A tryptophan sits on one of the target's helices, offering its broad ring to a binder, with methionines and charged side chains elsewhere in the site. The target is protein fem-1 homolog B-like from Hydra vulgaris, and our 94-residue minibinder meets it with two helices and the loop between them.

Target sequence: MNQENKRTKIDYAAQNGRLEVIKYLHSKGYKGTEWTINYAAMNGHLEILKYLHELGYKGDKWAINCAAMNGHLEVVKYLHELGYKGTDEAIINAAIRGYLEVIKYLHELGYKGDECAFNCAAMKGHLEVLKYLHELGYKGDDLTINNAAEYGHLE

Starting binder: STPLERARAKKMWELKVGYYKALPKIVELYFQAKGLPGDMKQLADNFDKLSELRKQFVKAAREKDVEKAAEVLNKINAEIEKVEKKLKEIAAAQ

The predicted pose of the binder on its target:
């Protein structure tokens, strides 16, 4: 049994933005993994992503999800244009982190936040995110506050 | 409403509070995993399970199923602890 969770040299270079190192390692026959794209995407390395795609590498849902969670809008756009799909975790986590422009882009694409994202953005103090979510009709979890006020049990 | 209905509503409120405290913790674990060698790949299954448990909690809360919501929140907290332990082990191995 072999635990192949460790990153290769190309994975490390992709994560750390070392394009010329990747080109060198590739010329010497080194290979990345099924995660090489995802590592570059989560760290915002757009030019590395372009190169890796030229070489035939593919990522999965983690590429968009992690790029969005870390605020890398141009990576999210690039990956979407290539046909990548994330999950609703992408917009929820972007909301919790306060990345407004990422949230707007993902919403235009049909990703859905929920009341938890709004409440978490409020708790984190992301005012422009809150304003945007409110304009879209998302509401905080007023049920928690309303239940406490209505029943008086937790005051 | 009846006393039983109020007690169930209070319990659901408490469960929702616990869930809202767990969500930022899950996001922080994603961030910590980004910063460690190989840890995001190692934790992908754990995060997928957390994503599914989030969906289950939201559904149980909408259906006012206090027992299911409590069960799911316990599973969320247990999975968070597993991820925290794995991250500490990875960091200690540095």
């Amino acid at each position: 049994m072999n635990q192949e969770n460790k990153r290769t040299k190309i994975d490390y270079a992709a994560q750390n933005g070392r394009l010329e190192v990747i080109k060198y390692l590739h010329s010497k026959g080194y290979k990345g993994t099924e995660w090489t794209i995802n590592y570059a995407a989560m760290n915002g390395h757009l030019e590395i992503l372009k190169y890796l795609h030229e070489l035939g590498y593919k990522g999965d849902k983690w590429a968009i999800n992690c790029a969005a969670m870390n605020g890398h809008l141009e990576v999210v756009k690039y990956l979407h244009e290539l046909g990548y799909k994330g999950t609703d975790e992408a917009i929820i986590n972007a909301a919790i982190r306060g990345y407004l422009e990422v949230i707007k882009y993902l919403h235009e694409l049909g990703y859905k936040g929920d009341e938890c994202a709004f409440n978490c953005a409020a708790m984190k103090g992301h005012l422009e995110v809150l304003k945007y979510l409110h304009e879209l009709g998302y509401k905080g979890d007023d049920l928690t506050i309303n239940n406490a006020a209505e029943y008086g049990h937790l005051e | 409403s009846t006393p039983l209905e109020r007690a169930r509503a209070k319990k659901m409120w408490e469960l929702k509070v616990g869930y809202y405290k767990a969500l930022p913790k899950i996001v922080e674990l994603y961030f910590q995993a980004k910063g460690l060698p190989g840890d995001m790949k190692q934790l992908a299954d754990n995060f997928d399970k957390l994503s599914e448990l989030r969906k289950q909690f939201v559904k149980a809360a909408r259906e006012k199923d206090v027992e299911k919501a409590a069960e799911v929140l316990n599973k969320i907290n247990a999975e968070i602890e597993k991820v925290e332990k794995k991250l500490k082990e990875i960091a200690a191995a540095q």

All structures and binding outcomes here are computed, with no experiment behind them. Each design mutates the template, the best binder so far, and only improvements carry forward.

## Arg6 and Lys34

The binder's first helix rests Arg6 on target Tyr151, and Lys34 on target Met42, Asn43 and Asn70. What is the net effect of R6T with K34W? None is predicted. Thr6 loses its partner, while Trp34 reaches target Trp35, Tyr39 and Trp62, so gains may offset losses.

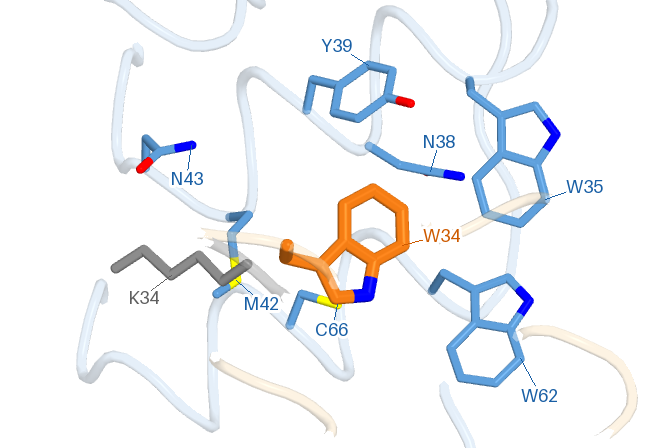
K34W (old side chain gray, new orange) with target residues in blue, including Trp35, Tyr39 and Trp62. Here and below, any dashes link polar atoms that lie close in one sampled model; some don't hold up in repeat predictions, and the text doesn't count them.

## Ala44

On the second helix, Ala44 nestles against target Trp35 and Trp62. Would A44K be a gain or a loss? A predicted loss. Lys44 keeps only Trp35 and the binder shifts, suggesting that lysine fits poorly against these rings.

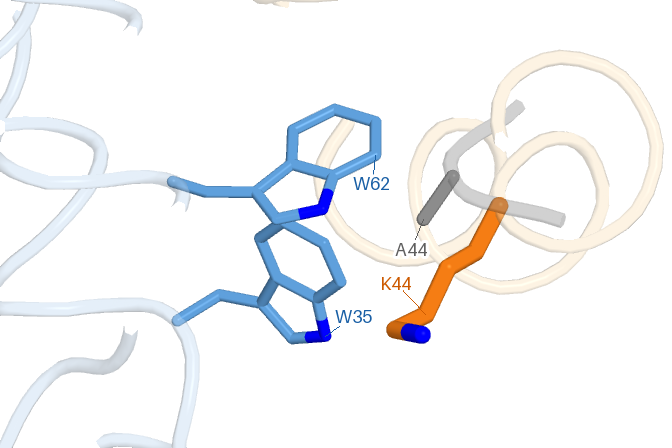
A44K beside target Trp35 and Trp62.

## Lys41 and Phe47

Nearby, Lys41 forms a salt bridge with target Glu34 and leans on Trp35, while binder Phe47 meets target Trp62. Is binding preserved with K41G and F47W? No, predicted binding falls. Gly41 only grazes the target, and although Trp47 still meets Trp62, binder Ala44 no longer does. Either mutation could be responsible.

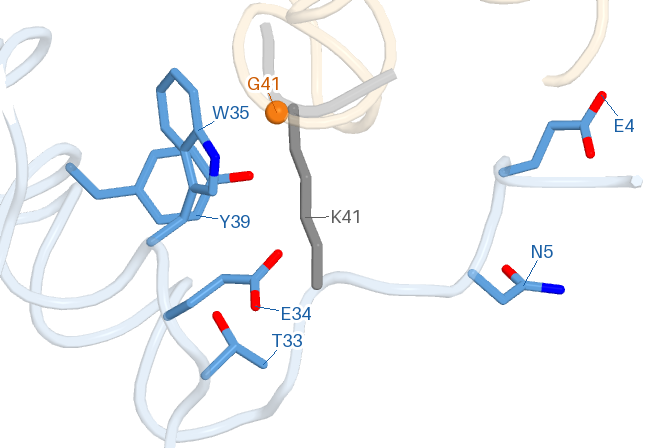
K41G near target Glu34, Trp35 and Tyr39.

## Trp13 and Phe31

On the first helix, Trp13 brushes target Thr144 and Ile145, and Phe31 skims target Met69, Asn70 and Arg97. Could W13G with F31M boost binding? Yes, a boost is predicted, and both enter the template.

Gly13 makes little contact, but Met31 settles against Asn70 and Arg97, and the binder's loop backbone hydrogen-bonds to target Arg7. Flexible methionine may fit better than a rigid ring, though the two mutations cannot be credited separately.

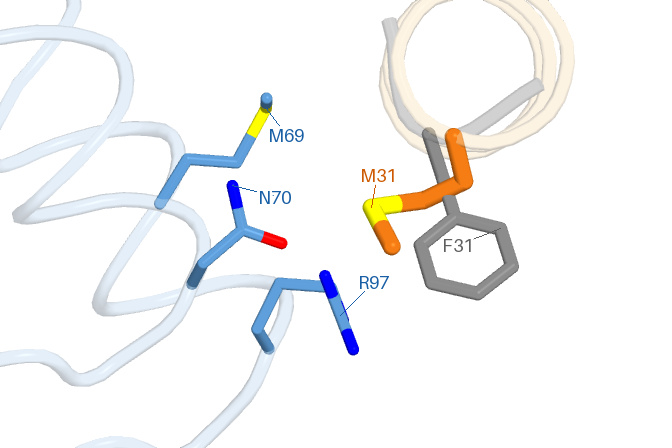
F31M beside target Met69, Asn70 and Arg97.

## Pro24

Within the first helix, Pro24 touches target Ile96 and Cys120. Would P24I mature affinity? Yes, predicted affinity rises, and Ile24 joins the template. It keeps Ile96 and reaches target Met123 and Lys124. Isoleucine probably offers more nonpolar surface, and it restores the backbone NH that proline denies a helix.

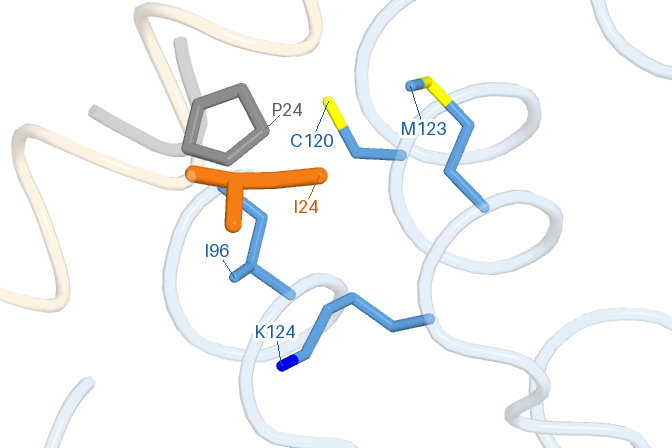
P24I among target Ile96, Cys120, Met123 and Lys124.

## Val27 and Met31

Binder Val27 lies against target Met69, Asn93, Ile96 and Arg97, and Met31 against target Asn70 and Arg97. What do V27P and M31N do overall? Predicted binding is about the same. Proline keeps valine's partners, while Asn31 has no lasting contact, so methionine's packing seems dispensable here.

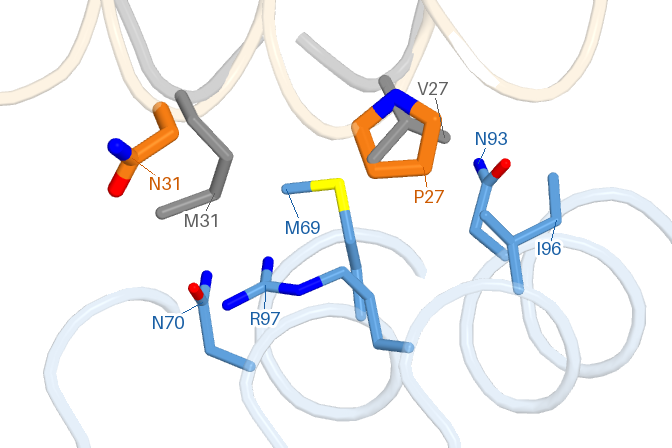
V27P and M31N with target Met69, Asn70, Asn93, Ile96 and Arg97.

## Met31 and Phe47

The template still has Met31 on target Asn70 and Arg97, and Phe47 on target Trp62. Is M31D with F47T a gain or a loss? Neither, by prediction. Asp31 forms a salt bridge with Arg97, perhaps replacing the lost packing, and Thr47 reaches Trp62 without a ring.

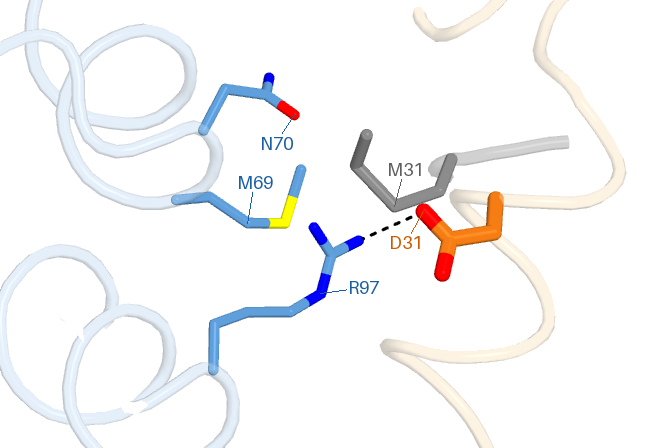
M31D near target Met69, Asn70 and Arg97.

## Ser51

Ser51, on the second helix, hydrogen-bonds to target Glu89. Does binding hold up with S51N? No, it is predicted to weaken. Asn51 touches Glu89 without the hydrogen bond, and binder Ile24 loses target Ile96. The larger side chain may nudge the binder out of place.

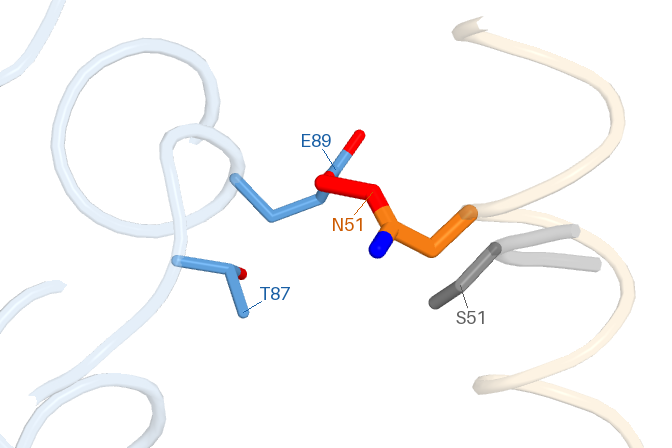
S51N beside target Thr87 and Glu89.

## Lys41 and Asp48

Binder Lys41 contacts target Trp35 and Tyr39, while Asp48 pairs with target Lys61 and hydrogen-bonds to Trp62. Could K41Q with D48G strengthen binding? No, it is expected to stay level. Glutamine keeps lysine's contacts. Gly48 gives up both polar interactions, which suggests that they contribute little.

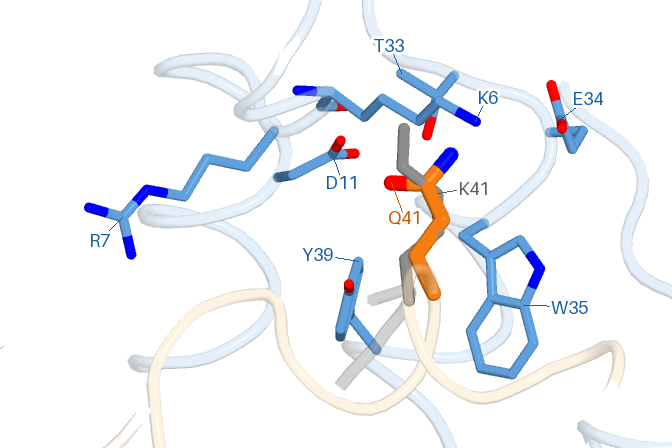
K41Q near target Glu34, Trp35 and Tyr39.

## Pro37 and Ser51

Pro37, in the binder's loop, has no steady partner, and Ser51 bonds to target Glu89. Would P37K with S51G raise affinity? No, computed affinity stays flat. Lys37 finds no partner either, and Gly51 hardly reaches Glu89. Asparagine's earlier cost may therefore reflect its bulk more than the missing bond.

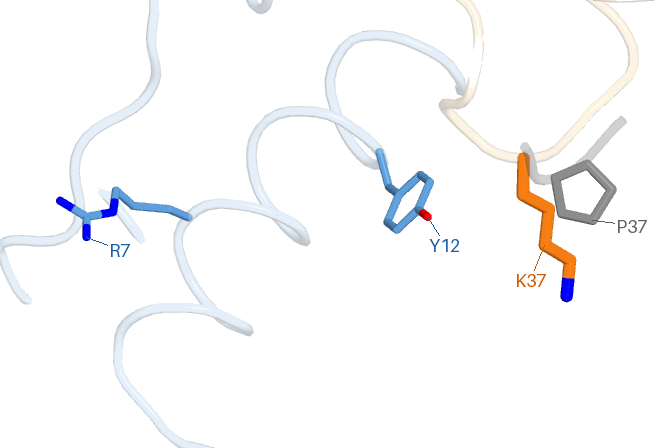
P37K near target Arg7 and Tyr12.

## Val17 and Arg54

Val17 on the first helix touches target Asn147, and Arg54 on the second forms a salt bridge with target Glu89. What is the net result of V17A and R54H? Little predicted change. Ala17 only brushes Asn147, and His54 touches Glu89 without the bridge. A new one, from binder Lys41 to target Asp11, may compensate.

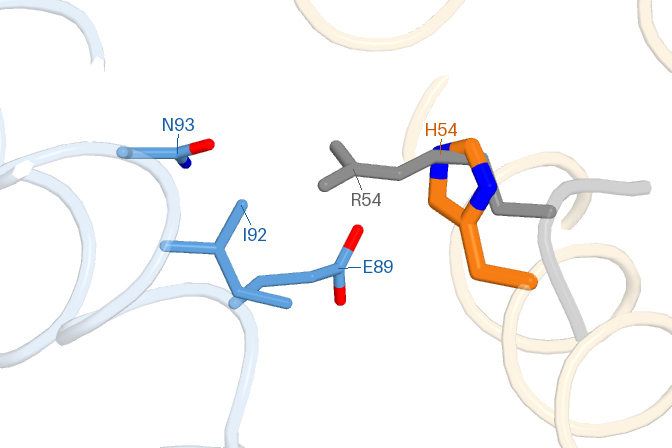
R54H beside target Glu89, Ile92 and Asn93.

## Lys16 and Ala44

Lys16, on the first helix, pairs with target Glu115, and Ala44 sits against target Trp35 and Trp62. Would K16E with A44G help or hurt? It hurts predicted binding. Glu16 loses the salt bridge and lies near the like-charged target Asp141, while Gly44 merely grazes Trp35. Repulsion, lost packing or both could explain it.

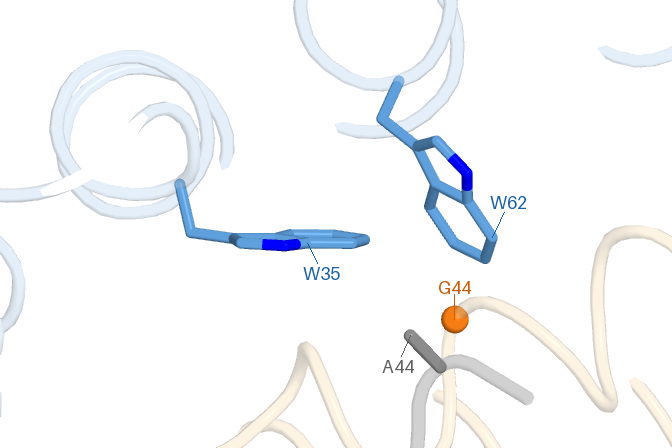
A44G beside target Trp35 and Trp62.

## Lys34 and Pro37

Binder Lys34 rests on target Met42 and Asn70, while Pro37 in the loop remains unengaged. Is binding preserved with K34Y and P37Y? No, modelled binding drops. Tyr34 trades Asn70 for a hydrogen bond to target Asn43, and Tyr37 contacts target Tyr12 and Arg7. These reasonable-looking contacts do not explain the loss.

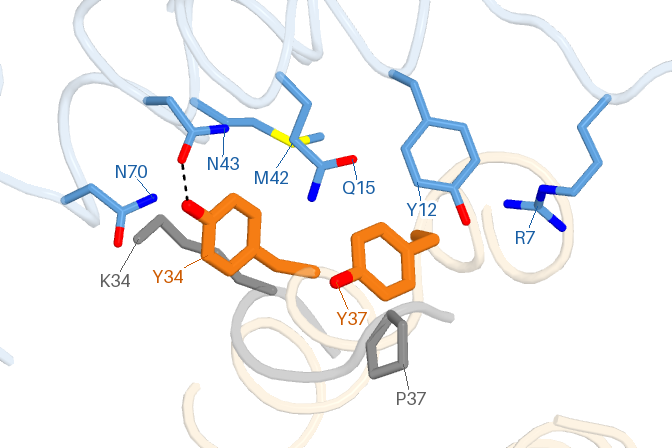
K34Y and P37Y with target Arg7, Tyr12, Met42, Asn43 and Asn70.

## Lys16 and Phe47

Binder Lys16 and Phe47 meet target Glu115 and Trp62, respectively. Could K16R with F47Y tighten binding? No, the prediction stays level. Arginine keeps the salt bridge and tyrosine the ring contact, so similar chemistry probably does the same job.

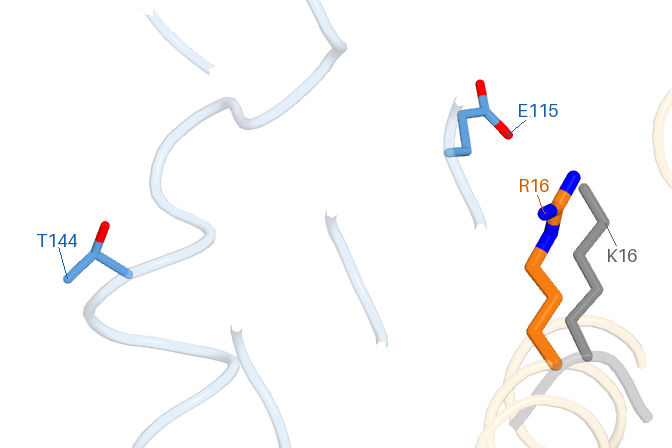
K16R near target Glu115 and Thr144.

## Tyr19 and Asp39

Tyr19 on the first helix skims target Cys116, and Asp39, early in the second, skims target Tyr39. Would Y19L with D39G mature affinity? Yes, predicted affinity improves, and the template takes both.

Neither new residue touches much, but binder Arg54 now lies against target Ile92 and Cys116, and Ser51 gains packing on target Glu89. The benefit may be indirect, and could come from either mutation.

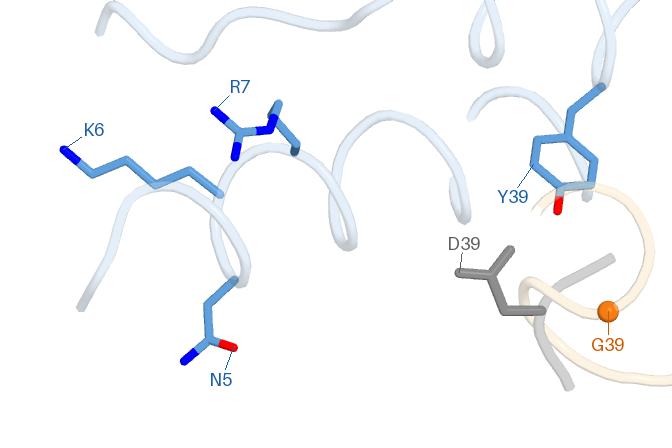
D39G near target Arg7 and Tyr39.

## Tyr20

The first helix's Tyr20 hydrogen-bonds to target Glu115 and Asn119 and covers Cys116, Cys120 and Met123. What is the net effect of Y20S? Essentially none is predicted. Ser20 retains only Met123, and the contacts do not explain why losing so much costs so little.

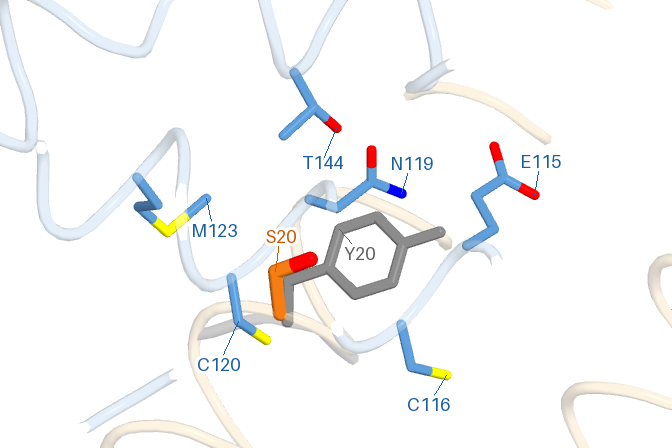
Y20S among target Glu115, Cys116, Asn119, Cys120 and Met123.

## Gly13 and Lys41

Binder Gly13 has no lasting contact, while Lys41 meets target Trp35 and Tyr39. Is G13A with K41E a gain or a loss? Neither is predicted. Ala13 reaches target Leu143. Glu41 keeps lysine's contacts and pairs with target Arg7, but also approaches target Asp11, so attraction and repulsion may cancel.

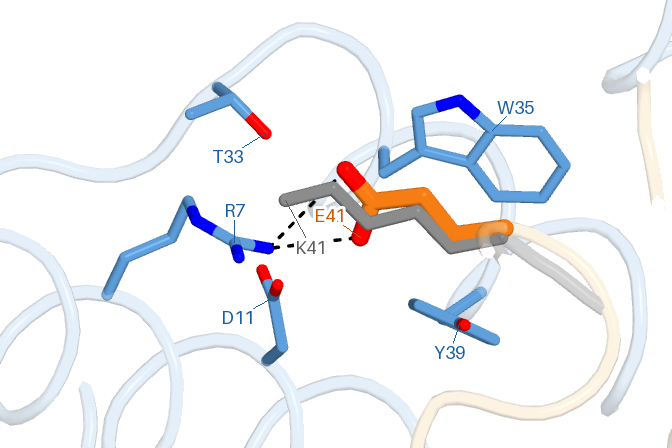
K41E with target Arg7, Asp11, Trp35 and Tyr39.

## Pro37 and Ala44

Binder Pro37 now brushes target Tyr12, and Ala44 still meets target Trp35 and Trp62. Does binding survive P37K with A44R? Yes, predicted binding is essentially preserved, so the template stands. Lys37 rests on Tyr12, and Arg44 keeps both tryptophans. Its flat guanidinium group may suit the rings better than lysine's tip does.

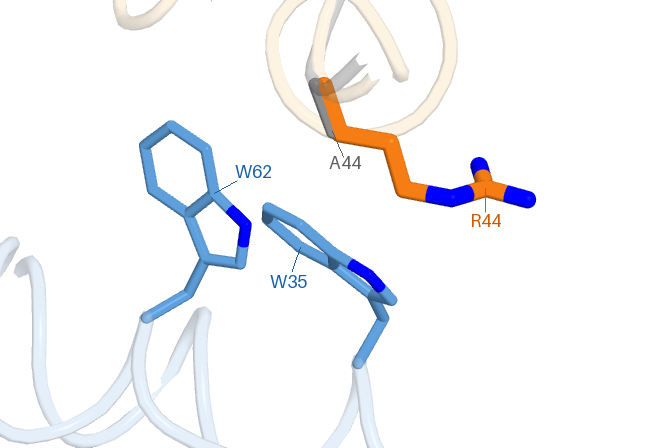
A44R beside target Trp35 and Trp62.

## What this target wants

The best design carries W13G, Y19L, P24I, F31M and D39G. Its predicted binding is far better than the starting binder's, and its interface is modelled with confidence.

Final binder: STPLERARAKKMGELKVGLYKALIKIVELYMQAKGLPGGMKQLADNFDKLSELRKQFVKAAREKDVEKAAEVLNKINAEIEKVEKKLKEIAAAQ

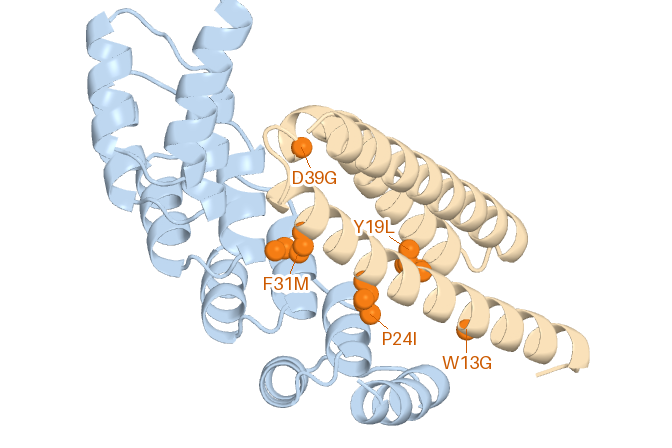
The final complex, with the target pale blue, the binder pale orange and side chains that differ from the start as orange spheres.

The predictions favor a nonpolar face on the binder's first helix, where Leu23, Ile24 and Val27 cover the target patch around Ile96, Cys120 and Met123. Isoleucine in place of proline at 24 is the only gain traced to a single mutation. Further along, binder Tyr30, Met31 and Lys34 meet target Met69, Arg97 and Asn70, respectively. Gly13 with Met31, and Leu19 with Gly39, are supported only as pairs.

On the second helix, Met40, Ala44 and Phe47 gather around target Trp35 and Trp62. Position 44 does best with a side chain that touches both rings, as alanine and arginine do, and position 51 with a small one beside target Glu89. A positive residue at 16 suits target Glu115, while the binder's salt bridges at 48 and 54 and its ring at 20 appear replaceable.

The predictions argue against lysine at 44 and asparagine at 51. They also disfavor K41G with F47W, K16E with A44G, and K34Y with P37Y, although the blame within each pair remains unsettled.